Reshaping a minibinder against a Sistotremastrum alpha/beta-hydrolase

The binder covered a largely hydrophobic surface of an alpha/beta-hydrolase from Sistotremastrum: a strand available for backbone pairing, with helices on either side. The 94-residue minibinder laid its fourth strand along that strand and set its two helices against the flanks.

Target sequence: MHCQWETFVVDPRPVYRYQVMGNRYTPKITRSSSSSRADNRHVSLVFLHAVGMFKESFEPVIEILLKSPLDIQSPSGSPMIVAEAWSTECPNHGQSAVLNADDIRGENGGPCSMNDFADAVYVYLRSNPG

Starting binder sequence: MSEEERRRRRREELFEFFERARRRLEENGYPVLPYSDLPEEFLRKLARAGPIAISGDGNRVLLVDEDGKVTVVPSEELDEPVYFLLVIEDEDES

Folding the sequences together gives this model.
């Protein structure tokens, strides 16, 4: 495994209807010293899984992207370095469905929509769980 | 309801979801890079994950399929099960 990861849970209730789970992936190796220039562009990746999937669905591609933080010479000329990746989970999928079971079935219950998932992404990142 | 109408509604739902996530992040200080800012080498590595949608300008979305083929489609043509990726530019370290 070329990356480290940890699962975080954010509980923003009652401001947001559900608890939100996500995984944070970081490289095991330190950033290349040859790319320590101030003009490097650092990016974070946020993956949103498809219906029927879960937050771990992207691990193979995340590992590839974090294995070698790229010094990419494509159009800008400035290197782009992937600093971290996040994969959030829709509140009614995977482990999150178990975590939120009572809220999905409760008096405030109703189908968790894709728009609820989109809002969960923001709620998760705003809490700065890592 | 017709098969065509069902597919159109699904395409609209997928685009609305993707745009809602992107907009919420941008409006709250997370600059989301369009696919035009992403290097080709990065896009080729994504192909190994299957169909991925990456946000673009306005209502255009870049799709990377399982074979590594890259296409740009209008949101109305977003018709397959798609994984979504948002690329956020971090603040410079000083």
């Amino acid at each position: 495994m070329h990356c480290q990861w940890e699962t975080f849970v954010v509980d923003p209730r009652p401001v947001y209807r559900y608890q939100v789970m996500g995984n944070r992936y970081t490289p095991k190796i330190t950033r290349s010293s040859s790319s320590s220039r101030a003009d490097n562009r650092h990016v974070s990746l946020v993956f949103l899984h498809a219906v029927g999937m879960f937050k771990e669905s992207f691990e193979p591609v995340i590992e590839i992207l974090l294995k070698s933080p790229l010094d990419i010479q494509s159009p800008s000329g400035s290197p782009m370095i992937v600093a971290e990746a996040w994969s959030t989970e829709c509140p009614n999928h995977g482990q999150s469905a178990v975590l939120n079971a009572d809220d999905i079935r409760g008096e405030n219950g109703g189908p968790c929509s894709m728009n609820d998932f989109a809002d969960a992404v923001y709620v998760y990142l705003r809490s700065n769980p890592g | 309801m017709s098969e065509e109408e069902r597919r159109r509604r699904r395409r609209e739902e997928l685009f609305e979801f993707f745009e809602r996530a992107r907009r919420r992040l941008e409006e709250n200080g997370y600059p989301v890079l369009p696919y035009s800012d992403l290097p080709e080498e990065f896009l080729r590595k994504l192909a190994r994950a299957g169909p991925i949608a990456i946000s673009g300008d306005g209502n255009r979305v870049l799709l990377v399929d399982e074979d590594g083929k890259v296409t740009v489609v209008p949101s109305e043509e977003l018709d397959e099960p798609v994984y979504f990726l948002l690329v956020i530019e971090d603040e410079d370290e000083s």

All structures and outcomes were computed, with each effect inferred by comparing predicted interfaces rather than measured. Each candidate made its swaps in the binder, working from the best design so far.

The predicted grip of the first candidate, F17L with D37N, loosened greatly. Leucine in the first helix reached the same target residues as phenylalanine (L48, M114, F117 and A118), while loop position 37 stayed peripheral. The smaller side chain may have filled the patch less well, but the contacts did not explain so large a loss.

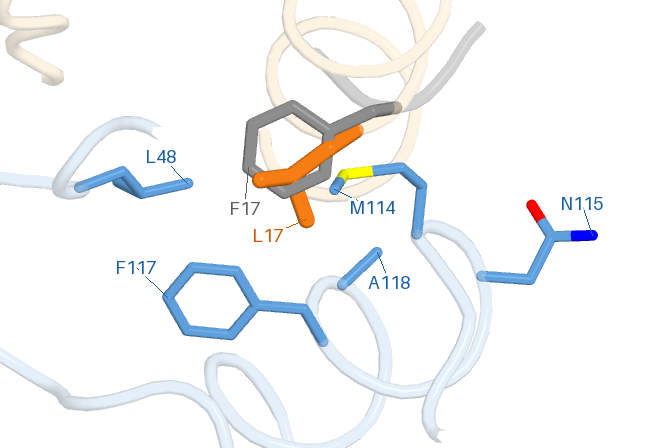
F17L beside target L48, M114, F117 and A118, with the old side chain gray, the new one orange and target residues blue. In every panel, a dashed line is a polar contact in that particular model; the text goes by what most predictions agree on, which may be fewer bonds.

As a result of L46G and L86F, much predicted affinity was lost, and the binder could not be placed reliably. Binder L46 had grazed target V61 and L65, and binder L86 had paired its backbone with target V46. Glycine may have destabilized the second helix, or the ring may have crowded the paired strands.

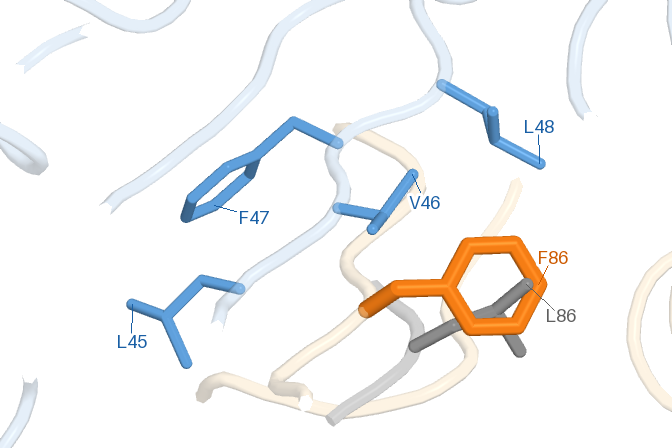
L86F, laid onto the earlier design's pose, beside target L45, V46, F47 and L48.

The modelled affinity of the L14E and R24L candidate came out ahead of the start. Position 24 traded a salt bridge with target D119 for nonpolar contact with target A118, D119 and Y122, while position 14, previously out of touch, just reached target A50. Leucine plausibly suited the neighboring methyl group and aromatic ring, though neither swap was tested alone. Both were carried forward.

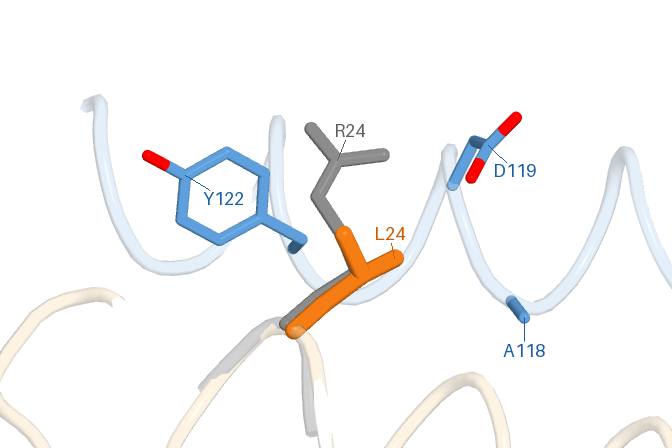
R24L beside target A118, D119 and Y122.

When L25A and N28M were introduced, the prediction was looser binding. Binder L25 had rested against target Y122 and L125, whereas alanine hardly reached the latter. Methionine at 28 touched target Y122, L125 and R126 but gave up asparagine's hydrogen bond to the tyrosine.

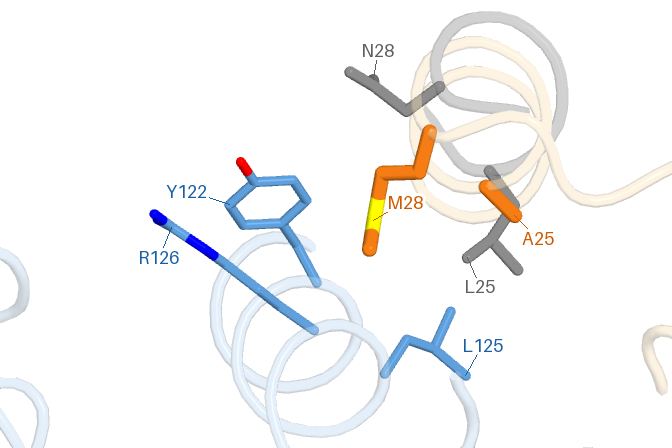
L25A and N28M beside target Y122, L125 and R126.

With N28K and I88F, the computed grip slackened. Lysine lost the hydrogen bond to target Y122 and brought a positive charge near target R126. Phenylalanine kept the backbone bond to target S44 and added contact with target S44 and V46, so charge repulsion was a plausible cause.

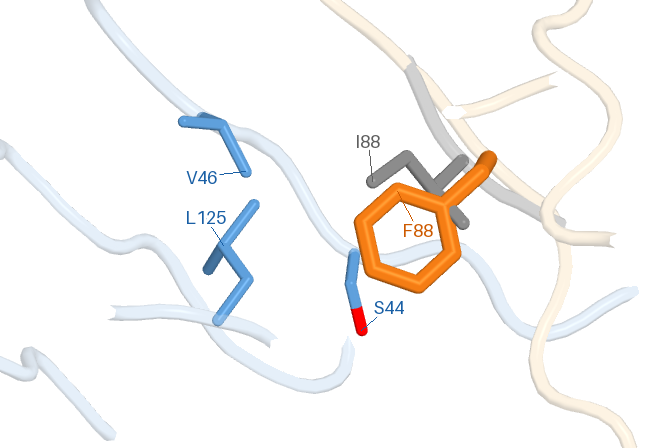
I88F beside target S44, V46 and L125.

The swaps V87W and D90Q cost a great deal of predicted affinity and left no trustworthy model of the complex. Binder V87 had nestled against target V43 and L45, where tryptophan may have been too bulky. Binder D90 had hydrogen-bonded to target H42 and S44, an arrangement that glutamine could also have disturbed.

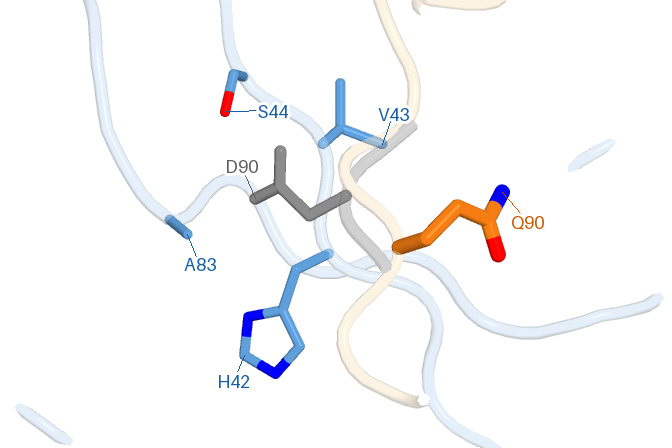
D90Q beside target H42, V43, S44 and A83.

The candidate with R20F and L33E came out far behind in expected affinity, with its placement uncertain. Phenylalanine could not replace the salt bridge from binder R20 to target D119. Glutamate put a charge where leucine had skimmed target R41, V43 and M80, and either change could have been responsible.

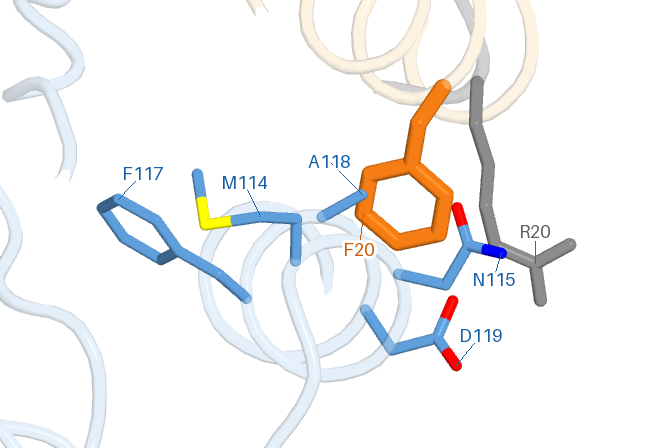
R20F, laid onto the earlier design's pose, beside target N115, A118 and D119.

Introducing L24A, Y83F and L85W gave weaker modelled binding. Alanine kept only target Y122 of leucine's partners, while phenylalanine added target H49 and A50 to the contact with F58. Leucine at 85 had fitted against target L45, V46 and F47, but tryptophan met only F47, suggesting that the larger side chain fitted less well.

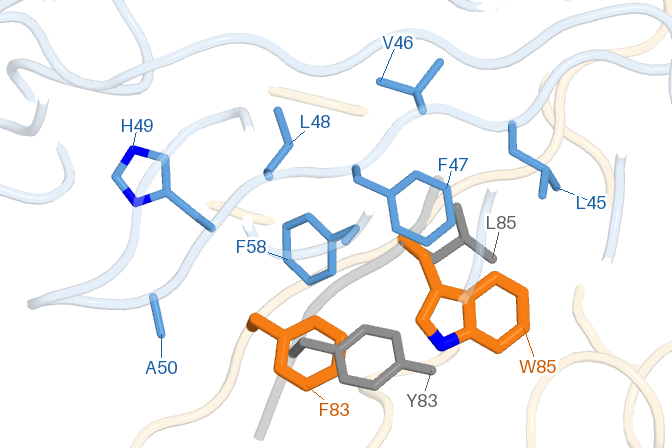
Y83F and L85W beside target L45, V46, F47, H49, A50 and F58.

The predicted hold of the F18K and L85I candidate weakened. Lysine scarcely reached target L48, which phenylalanine had leaned on, and isoleucine kept target L45 and F47 but lost V46. Both swaps thinned the hydrophobic contact with the target's strand, which may explain the result.

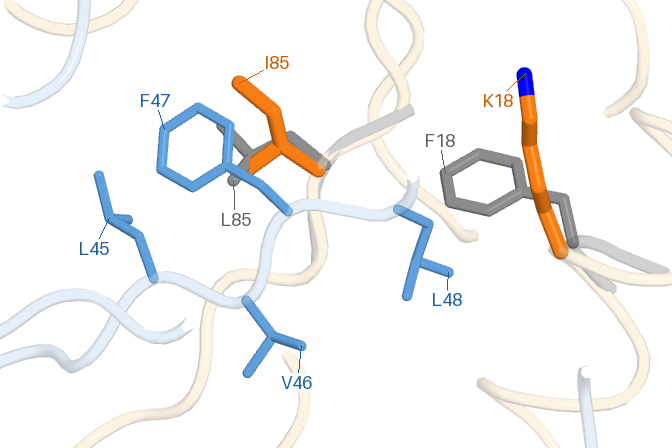
L85I and F18K beside target L45, V46, F47 and L48.

As a result of F17A, F84Y and D90L, predicted affinity was gained. Alanine kept only target M114 from the phenylalanine's patch. Tyrosine retained the backbone bond to target L48 and also pressed against that residue. Leucine retained the backbone bond to target H42 and replaced a hydrogen bond to target S44 with packing, perhaps sparing the cost of burying a charge.

Nearby, binder R10 settled against target V51, and binder E14 hydrogen-bonded to that valine's backbone. No single swap could be credited, and all three joined the best design so far.

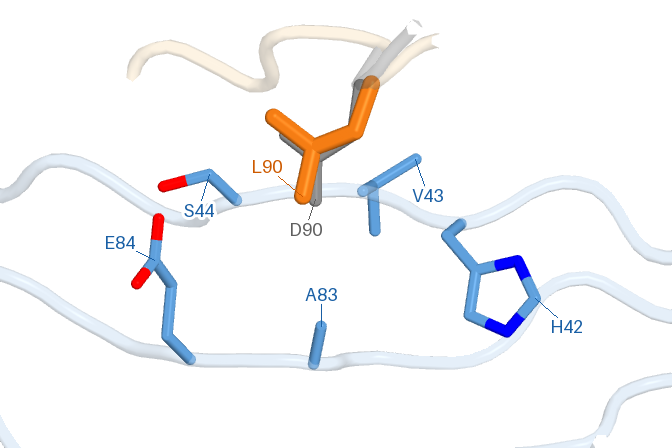
D90L beside target H42, V43, S44, A83 and E84.

The Y30F and G50Y candidate fell behind that design in computed affinity. Without its hydroxyl, position 30 lay against target L125 and R126 but no longer hydrogen-bonded to the arginine's backbone. The new tyrosine at 50 merely brushed target V61, with which binder Y83 lost contact.

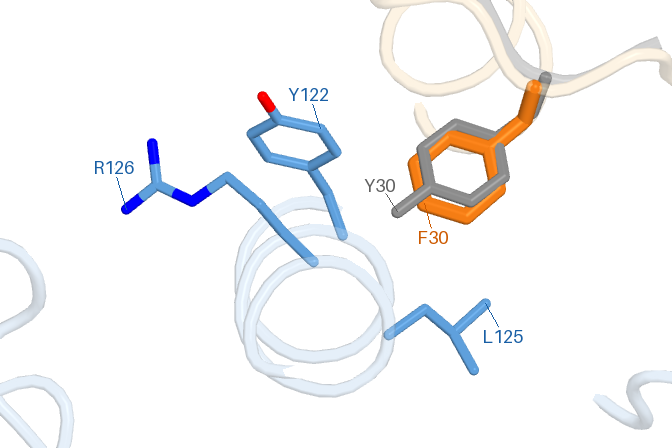
Y30F beside target Y122, L125 and R126.

With F18Y, E80Q and E89L in place, binding was predicted to be looser. Position 18 still only grazed target L48, and position 80 stayed clear of the target. Leucine at 89 touched target R41 but could not form glutamate's salt bridge, a likely contributor to the loss.

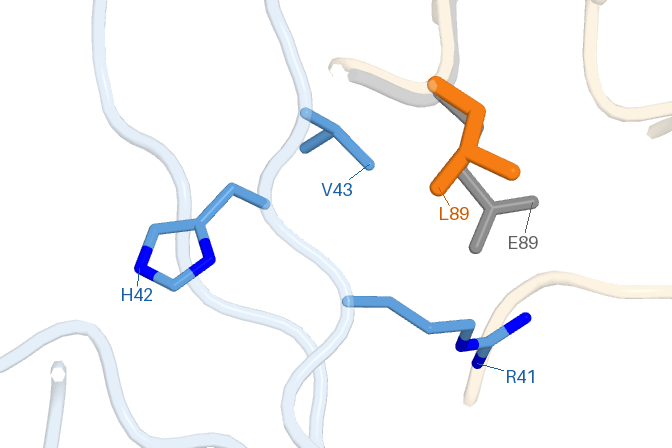
E89L beside target R41, H42 and V43.

The modelled grip of the Y30L and L86F candidate loosened sharply. Leucine lost the hydrogen bond to target R126 and found no steady partner. Phenylalanine kept the backbone bond to target V46 and touched both it and target L48. Both candidates containing L86F fared very poorly, which cast suspicion on the ring without isolating it.

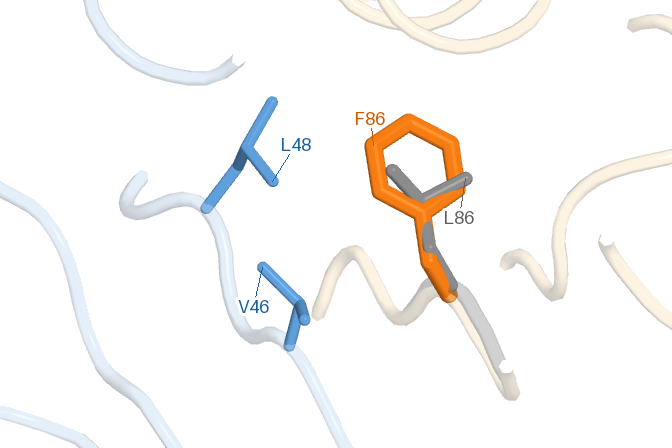
L86F beside target V46 and L48.

Following D37E, G50Y and V72L, expected affinity was lost. Binder position 37 remained at the fringe near target R41, and position 72 made no lasting contact. Tyrosine at 50 reached target V61 while binder Y83 lost it, so the two rings may have competed for one spot.

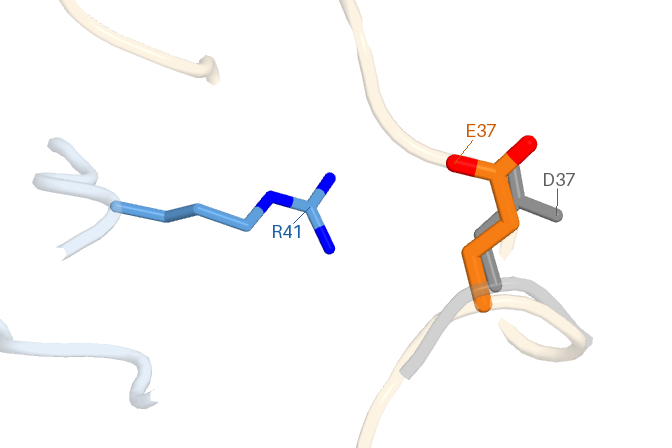
D37E beside target R41.

The predicted affinity of the N28F and D37R candidate came out about even with the best design so far, and the swaps were not kept. Phenylalanine lay against target Y122 and R126, perhaps offsetting the lost hydrogen bond to the tyrosine. Position 37 hardly engaged target R41 with either charge.

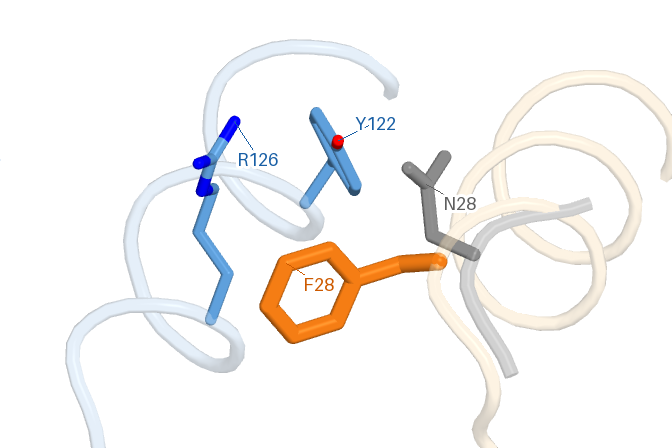
N28F beside target Y122 and R126.

Introducing G50Y, Y83G and D92E led to looser computed binding. Glycine removed the ring that had covered target F58 and V61, probably leaving that hydrophobic patch underfilled. Tyrosine at 50 only skimmed target S57, and position 92 kept to glancing contacts around target A38.

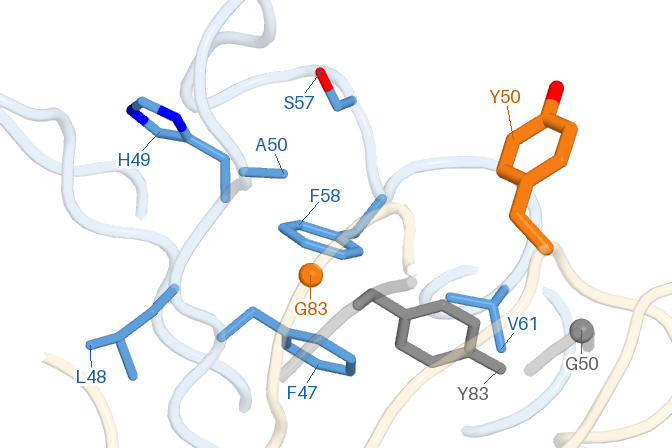
Y83G and G50Y beside target H49, A50, S57, F58 and V61.

With D37E, G56I and V61A, the predicted grip weakened. Position 37 still just grazed target R41, and binder positions 56 and 61 had no steady target contact before or after. Binder Y83 and Y84 lost their packing against target V61 and L48, respectively, hinting at an indirect effect through the binder's fold.

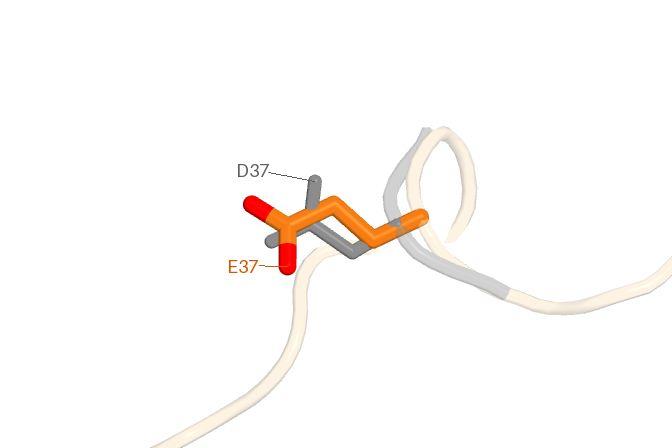
D37E, with no target residue near enough to be drawn.

The best design overall carried L14E, F17A, R24L, F84Y and D90L. It was predicted to bind far better than the start, and its interface was modelled with confidence.

Final binder sequence: MSEEERRRRRREEEFEAFERARRLLEENGYPVLPYSDLPEEFLRKLARAGPIAISGDGNRVLLVDEDGKVTVVPSEELDEPVYYLLVIELEDES

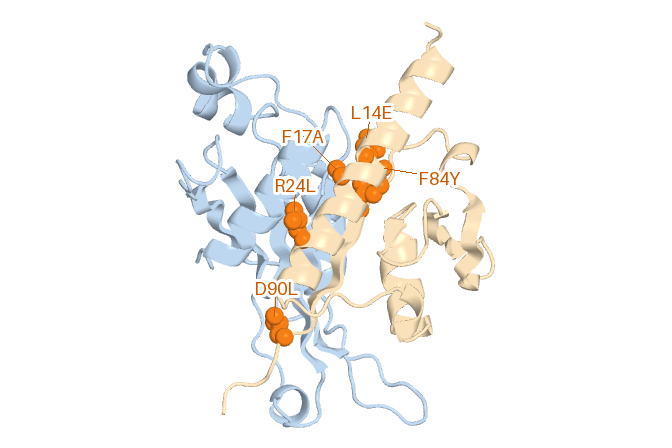
The final complex, with the target pale blue, the binder pale orange and side chains that differ from the start as orange spheres.

The predictions favored a binder whose positions 84, 86, 88 and 90 paired through the backbone with target L48, V46, S44 and H42. Along that stretch they favored an aromatic ring at 83 for target F58 and V61, moderately sized aliphatic side chains at 85 to 87, and glutamate at 89 for target R41. Tyrosine at 84 and leucine at 90 were favored as a set with alanine at 17.

On the binder's first helix and the following loop, the preferred pattern was glutamate at 14 by target V51, arginine at 20 for target D119, leucines at 24 and 25 around target Y122, and tyrosine at 30 for the backbone of target R126. Because swaps always came in groups, the warnings were tentative: avoid bulky rings at 85 to 87, a positive charge at 28, glycine at 46 or 83, and tyrosine at 50.